Side-chain swaps in a nanobody designed against a RelE/ParE family toxin

The target was a type II toxin-antitoxin system RelE/ParE family toxin from Bacteroidia, or possibly one domain of it: MKNTCKVIWSFEAVDNLDAIINWLEKNWSEKEIKKFLLKLKNQIKIIQNQPLSFPKSQFIAARKSVLSKHLTIYYNYKEESIYILSIFDSRQALQKLIK

The starting binder was a nanobody (VHH) of 122 residues: QVQLQESGGGSVQPGGSLTLSCAASGYTSSILASGWFRQAPGKENEGVAAIKTSDGSTTYADSVKGRFTISRDNAKDTVYLRMNSLKPEDTAIYYCASSEIPSRSKVGMDYWGQGTQVTVSS

Modelled complex:
Amino acid sequence: MKNTCKVIWSFEAVDNLDAIINWLEKNWSEKEIKKFLLKLKNQIKIIQNQPLSFPKSQFIAARKSVLSKHLTIYYNYKEESIYILSIFDSRQALQKLIK
Amino acid sequence: QVQLQESGGGSVQPGGSLTLSCAASGYTSSILASGWFRQAPGKENEGVAAIKTSDGSTTYADSVKGRFTISRDNAKDTVYLRMNSLKPEDTAIYYCASSEIPSRSKVGMDYWGQGTQVTVSS
């Protein structure tokens, strides 16, 4: 049976992805970029198959799915659609606060 | 699933023009980025141009900047590559690709067409 859940990305989530890819392109090989993108796609597929299985955030109206040690996908599920709200990078968020 | 079909390839003399088309069918609402890639004989597949569905932003390989233009017709689920001032080194099989994430990178592409031959020779 095909997964028919739509995946909709907020502007913030698209900007987060762009920032991550740009950082990887400056600091890592194409092999590492490929690994990241495959991991991201696989995690989104897991969310699509089991959208209610991930814990809710205590502070915002969103569920969270850990992608890696430093990266977390924040999303909502409503009306048969997955809304990717942000890809949070704990290292970059701290840096923004310091500035 | 998404299916991609290229058209518009062929033979042309140096300095000529071609426009490639890439028609998408199936679950096309899942497409968040599209691109054109090419593989010349004996060379690796390289990115030519890409476009995001979200904001229409584009990227081009340095070798084609100013000569090639990527565009998208959302009503027809079709992406185009207008190729002007063609050179013999543009000879390649051109592939359309699309992604379910908003990434223009080759490694992020999920669906690929069968390819269309473009030949530029005197």
């Amino acid at each position: 049976m095909k997964n028919t859940c739509k995946v909709i990305w907020s502007f913030e989530a698209v900007d987060n992805l762009d920032a991550i890819i740009n950082w990887l392109e400056k600091n890592w090989s194409e092999k590492e970029i490929k690994k990241f993108l495959l991991k991201l796609k696989n995690q989104i597929k897991i969310i699509q198959n089991q959208p209610l299985s991930f814990p809710k955030s205590q502070f915002i109206a969103a569920r969270k799915s850990v992608l890696s040690k430093h990266l977390t996908i924040y999303y909502n599920y409503k009306e048969e659609s997955i809304y990717i709200l942000s890809i949070f990078d704990s290292r970059q968020a701290l840096q923004k606060l310091i500035k | 699933q998404v299916q991609l079909q290229e058209s518009g390839g062929g033979s042309v003399q140096p300095g000529g023009s071609l426009t490639l088309s890439c028609a998408a069918s199936g679950y096309t609402s899942s497409i968040l980025a599209s691109g054109w890639f090419r593989q010349a004989p004996g060379k690796e597949n390289e990115g030519v141009a890409a476009i995001k569905t979200s904001d229409g932003s584009t990227t081009y390989a340095d070798s084609v900047k100013g000569r090639f233009t990527i565009s998208r017709d959302n009503a027809k689920d079709t992406v185009y590559l207008r190729m002007n001032s063609l050179k013999p080194e543009d000879t390649a099989i051109y592939y359309c690709a699309s992604s379910e994430i908003p990434s223009r990178s080759k490694v992020g592409m999920d669906y690929w067409g069968q390819g269309t031959q473009v030949t530029v020779s005197s």

The site combined a target strand carrying V7, I8 and W9 with helical surfaces running from F11 to K45. In the binder's CDR3 loop, I101 lay against target W9 and K41, P102 against W9, V14 and L17, and V107 against E30, I33 and K34. Binder K52, in CDR2, formed a salt bridge with target D18, and binder D110 formed another with target K41. Numbering is sequential along each chain and follows no antibody scheme.

Every structure and binding outcome here was computed, not measured. Each variant carried one swap in the binder and was compared with the reference, the best design up to that point.

The first swap was G to A at position 108 in CDR3, where the glycine backbone made a hydrogen bond to target K41. Of the two designs, the variant was the better predicted binder, and it became the reference. Alanine kept the same bond. It allows fewer backbone conformations than glycine, so it may have steadied the loop.

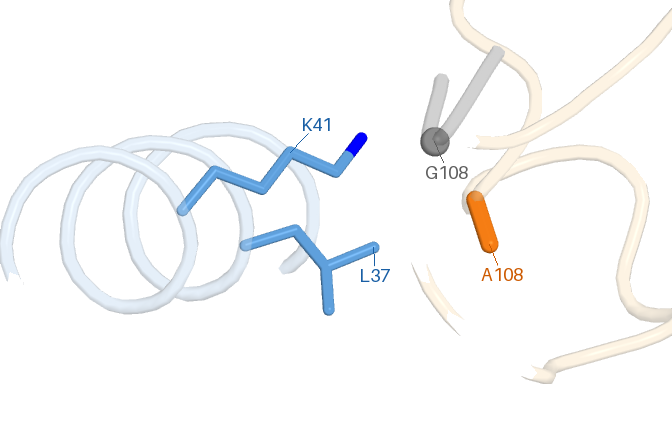
G to A at binder position 108 near target L37 and K41, with the old side chain gray, the new one orange and target residues blue. Throughout, dashed lines are the polar contacts of just the one model drawn; a bond that most other predictions lack is treated as absent in the text.

The next variant changed A to Y at position 108, still the site of the backbone bond to target K41. After this swap, the binder was expected to bind about as before, and alanine stayed. Tyrosine lay against target L37, L38 and K41, and binder E100 gained a salt bridge to K41. However, the backbone bond disappeared and binder I101 left target W9 and L17, so gains and losses probably cancelled.

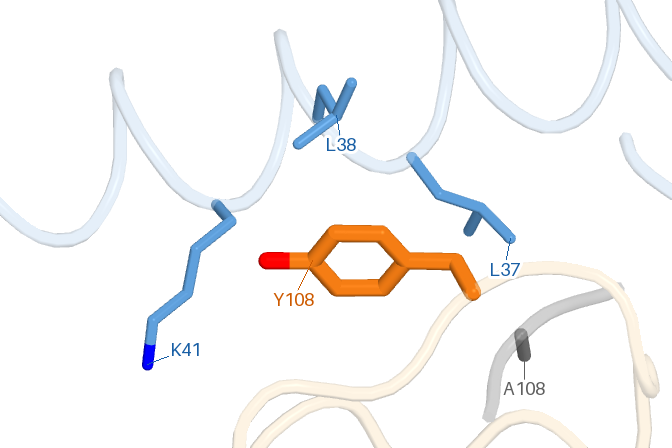
A to Y at binder position 108, with target L37, L38 and K41.

Binder S105 in CDR3 only grazed target I21 and E25. Swapping S to Y at position 105 was predicted to leave the binder less able to bind, and serine was kept. The ring settled against target I21 and I33, but binder I101 lost target L17. The added bulk may have shifted the loop out of a better fit.

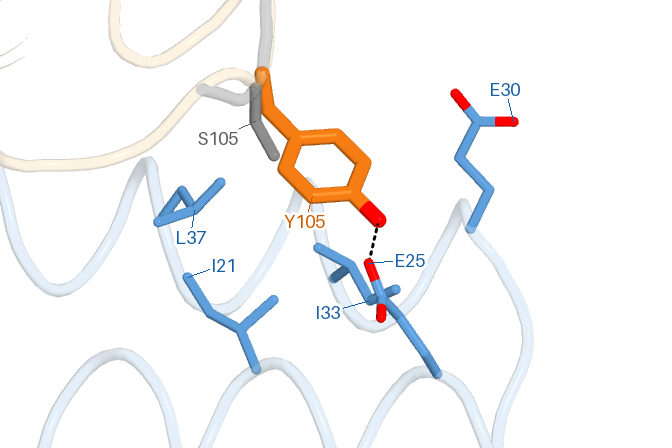
S to Y at binder position 105, the old binder laid onto the new pose, with target I21, E25, E30, I33 and L37.

The swap of D to N at position 110 altered the CDR3 residue that lay against target K41 and paired with its charge. The reference was by far the better predicted binder. Asparagine made no stable contact, binder I101 lost target W9 and K41, and binder A108 lost its backbone bond, although E100 picked up a salt bridge to K41. Since asparagine is nearly the shape of aspartate, the missing charge was the likely cause.

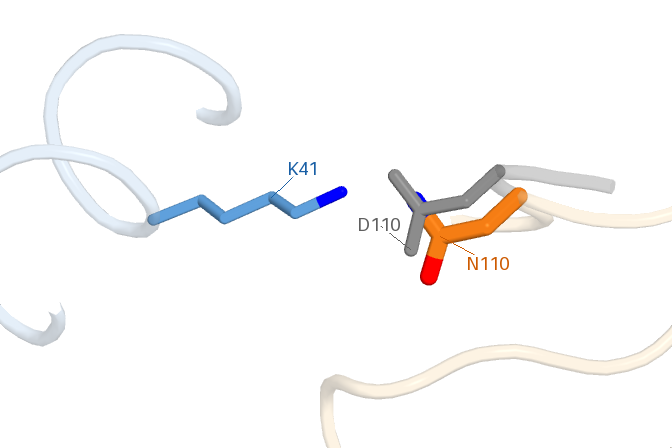
D to N at binder position 110, with target K41.

In CDR2, K to R at position 52 replaced a lysine that rested on target V14 and formed the salt bridge with D18. The binder was then expected to bind more tightly, and arginine entered the reference. Both contacts persisted, so they alone did not explain the gain. Arginine's broad, flat guanidinium group may have met the carboxylate with better geometry.

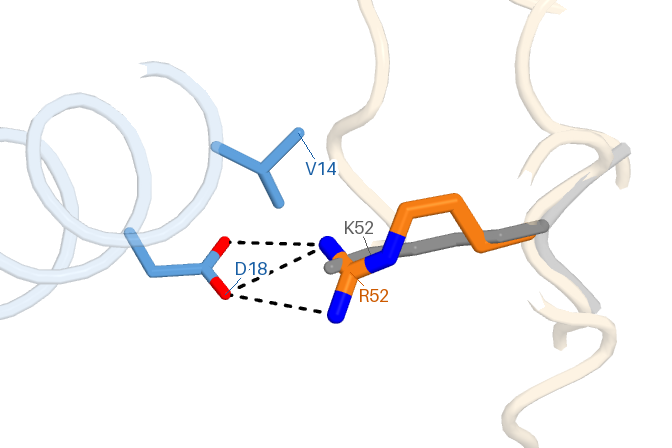
K to R at binder position 52, with target V14 and D18.

Nearby, binder S54 had no stable contact with the target. The swap of S to Q at position 54 was predicted to leave the binder better able to bind, and it was carried forward. Glutamine lay against target I8 and W9 and made a hydrogen bond to the W9 backbone. Its greater length probably let its amide reach a strand that serine could not.

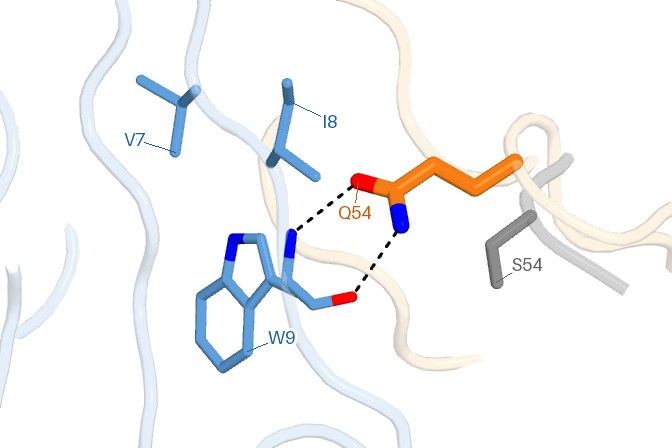
S to Q at binder position 54, with target V7, I8 and W9.

The swap of Y to R at position 27 changed a CDR1 residue with no lasting hold on the target. Neither variant nor reference was clearly the better predicted binder, so tyrosine stayed. Arginine only brushed target N3, apparently too lightly to matter.

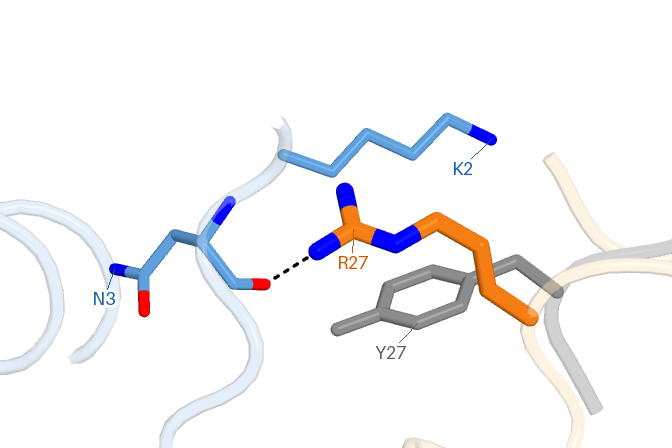
Y to R at binder position 27, with target K2 and N3.

Another variant exchanged the same unengaged residue, Y to H at position 27. The binder was expected to bind much as before, and the reference stood. Histidine rested on target M1. Chain ends are often mobile, which may explain why neither swap toward this terminus helped.

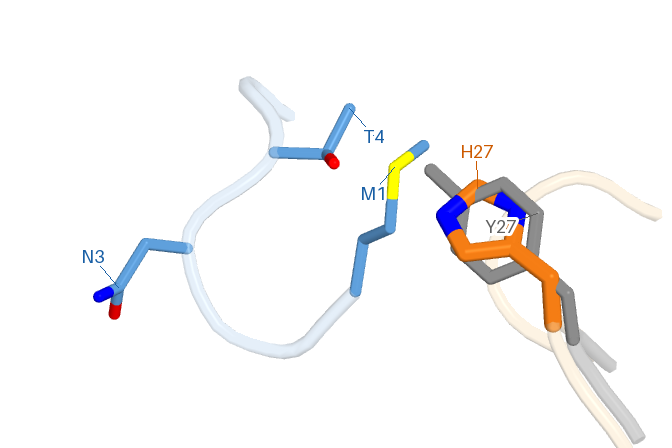
Y to H at binder position 27, with target M1, N3 and T4.

Binder I101 in CDR3 sat against target W9, L17 and K41. Swapping Y in for I at position 101 was predicted to leave the binder far less able to bind, and isoleucine was retained. Tyrosine lay against target L37, L40 and K41 and made a hydrogen bond to the L37 backbone. Binder E100 moved from target K45 to K41 and binder V107 gained a backbone bond to target K34, while A108 lost its bond and D110 its close fit against K41. The ring seemed unable to fill isoleucine's place without rearranging the loop.

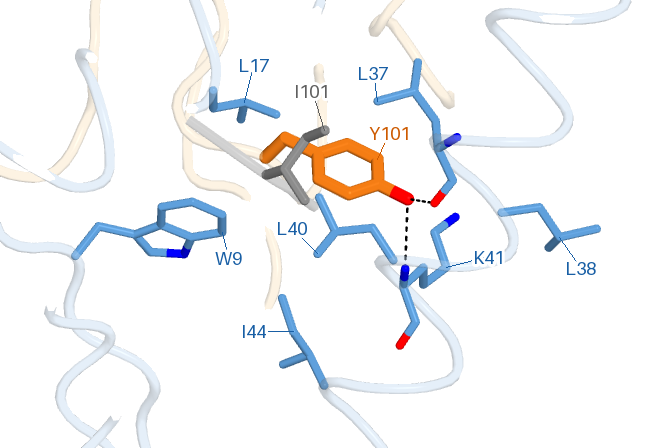
I to Y at binder position 101, with target W9, L17, L37, L38, L40, K41 and I44.

The swap of S to G at position 99 removed a CDR3 side chain that only skimmed target K41. Of the two, the reference was the better predicted binder. Glycine made no stable contact, and both the salt bridge from binder E100 to target K45 and the A108 backbone bond were lost. Serine may have helped to shape the loop, which glycine would leave more flexible.

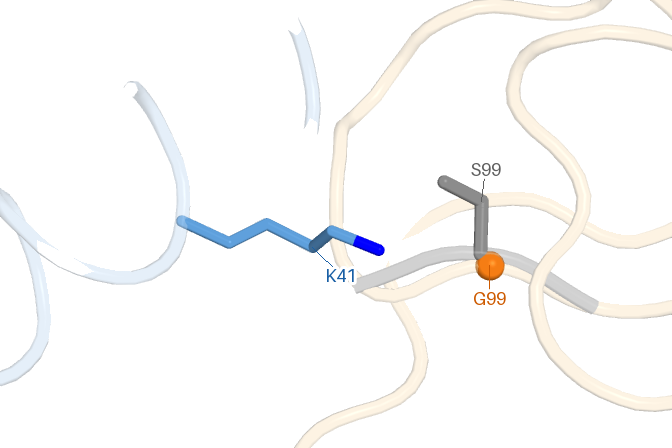
S to G at binder position 99, with target K41.

In CDR1, L to V at position 32 shortened a residue in light contact with target V7 and W9. The binder was then expected to bind much more loosely, and leucine stayed. Valine had no steady contact, and binder Q54 no longer rested on target W9, though binder S105 gained a hydrogen bond to target E25. Leucine may have supported the neighboring interface more than its own contacts suggested.

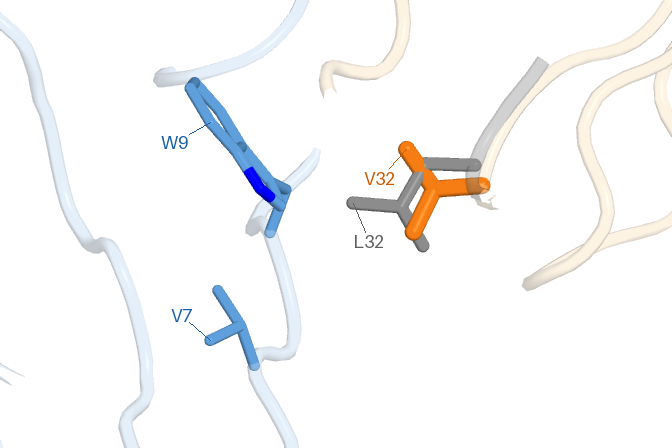
L to V at binder position 32, with target V7 and W9.

The swap of D to W at position 110 returned to the salt-bridge partner of target K41. It was predicted to leave the binder less able to bind, and aspartate was kept. Tryptophan lay against target L38 and binder E100 paired with K41, but I101 and A108 both lost their hold on that lysine. As with asparagine, removing the charge probably unsettled the loop, and the new hydrophobic contact may have repaid part of the cost.

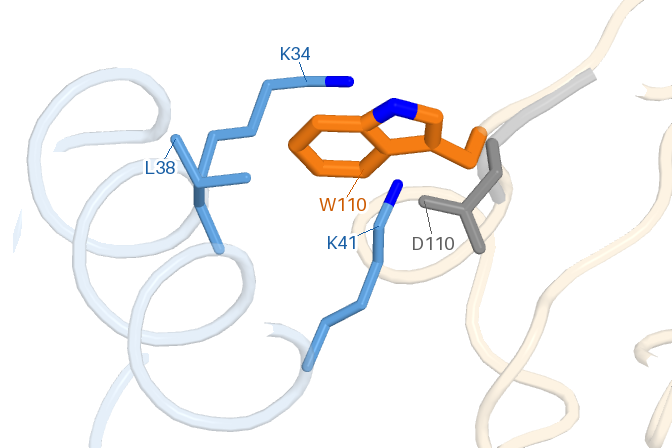
D to W at binder position 110, with target K34, L38 and K41.

Binder E100 in CDR3 formed a salt bridge with target K45. With the swap of E to Q at position 100, neither design emerged as the better predicted binder, and glutamate remained. Glutamine only grazed target K41 and K45. This ion pair apparently contributed little, as is common when water competes for exposed charges.

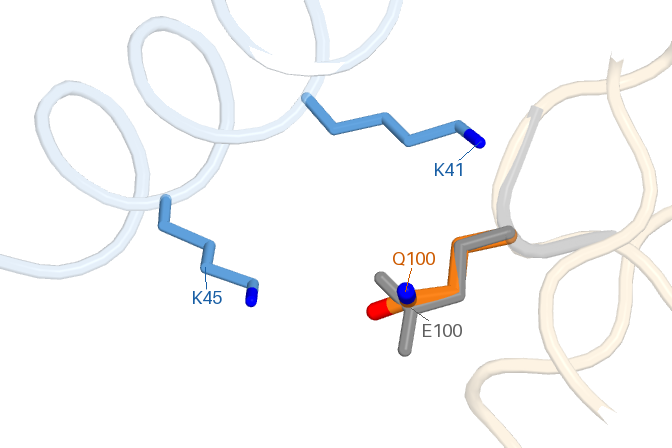
E to Q at binder position 100, with target K41 and K45.

The swap of L to I at position 32 put an isomer in place of the leucine that brushed target V7 and W9. The binder was expected to bind more loosely, so the reference was unchanged. Isoleucine kept those light contacts, but binder R52 lost target V14. Both isoleucine and valine branch next to the backbone, and both cost a CDR2 contact, suggesting that leucine's shape mattered.

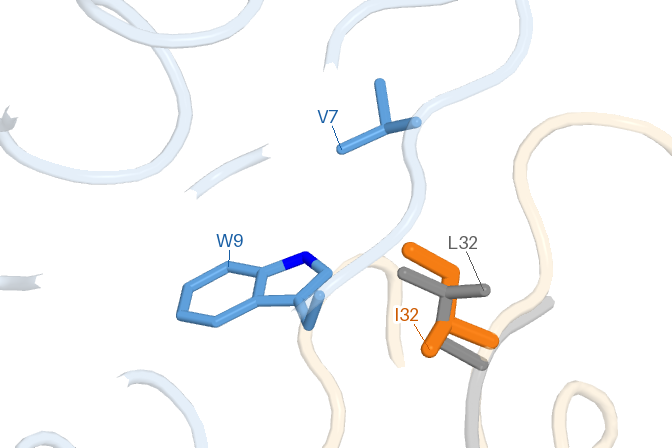
L to I at binder position 32, with target V7 and W9.

The swap of S to Y at position 99 enlarged the residue that skimmed target K41. It was predicted to leave the binder far less able to bind, and serine stayed. No reliable bound structure emerged, so the cause was uncertain. Taken with the glycine variant, the result suggested that this position needed a side chain, but a small one.

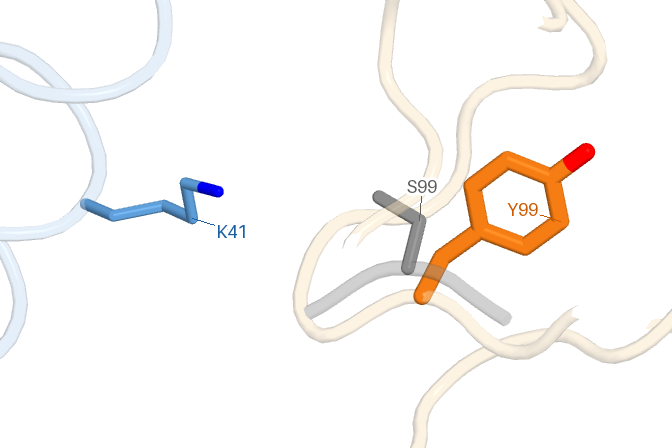
S to Y at binder position 99, with target K41.

Binder R104 in CDR3 made only glancing contact with target D18. After the swap of R to Y at position 104, neither design was the better predicted binder, and arginine was kept. Tyrosine found no stable partner, while binder S105 gained a hydrogen bond to target E25. The arginine had probably added little despite its nearness to an acid.

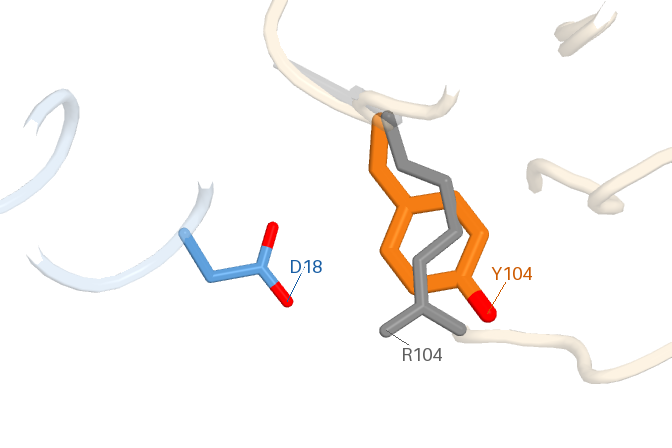
R to Y at binder position 104, with target D18.

The swap of S to Y at position 29 altered a CDR1 residue without steady target contact. The binder was expected to bind about as before, and the reference stood. Tyrosine also failed to engage, suggesting that this position lay outside the working interface.

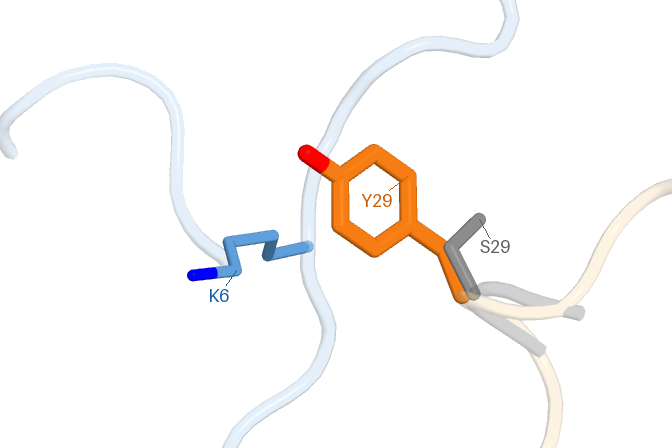
S to Y at binder position 29, with target K6.

The swap of I to K at position 101 placed a charge where isoleucine had met target W9, L17 and K41. It was predicted to leave the binder far less able to bind, and isoleucine remained. The complex could not be modelled with confidence. Burying a charge among hydrophobic groups beside K41 would plausibly be costly, and, like tyrosine, lysine lacks isoleucine's compact shape.

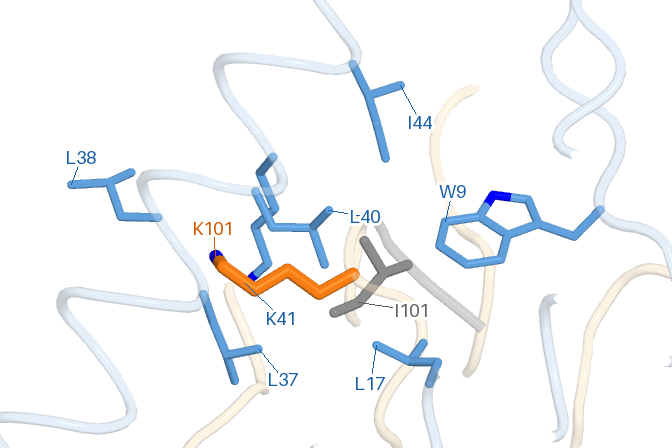
I to K at binder position 101, the variant laid onto the earlier design's pose, with target W9, L17, L37, L38, L40, K41 and I44.

The best design overall carried K to R at position 52, S to Q at position 54 and G to A at position 108. Its interface was modelled with confidence, and it was predicted to bind far better than the starting nanobody.

Its sequence was: QVQLQESGGGSVQPGGSLTLSCAASGYTSSILASGWFRQAPGKENEGVAAIRTQDGSTTYADSVKGRFTISRDNAKDTVYLRMNSLKPEDTAIYYCASSEIPSRSKVAMDYWGQGTQVTVSS

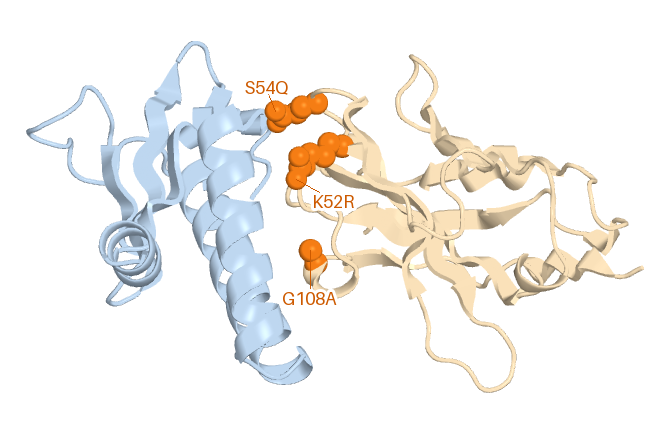
The whole final complex, with the target pale blue, the binder pale orange and side chains that differ from the start as orange spheres.

For this target, the predictions favored compact hydrophobic side chains against W9, V14 and L17, supplied by binder I101 and P102, with V107 covering target I33 and K34. At target K41 they favored an acid at binder position 110 and a backbone hydrogen bond from alanine at 108. In CDR2 they favored arginine at 52 for target D18 and glutamine at 54 for the W9 backbone, while binder D55, never varied, rested on target F11. Serine at 99 and leucine at 32 appeared to support these contacts while making little contact themselves.

The predictions disfavored a ring or a positive charge at binder position 101, loss of the acid at 110, glycine or tyrosine at 99, branching next to the backbone at 32, and tyrosine at 105. The swaps tried at 27, 29, 100 and 104 made little difference. New contacts brought no predicted gain when they displaced the binder's hold on target W9, L17 or K41.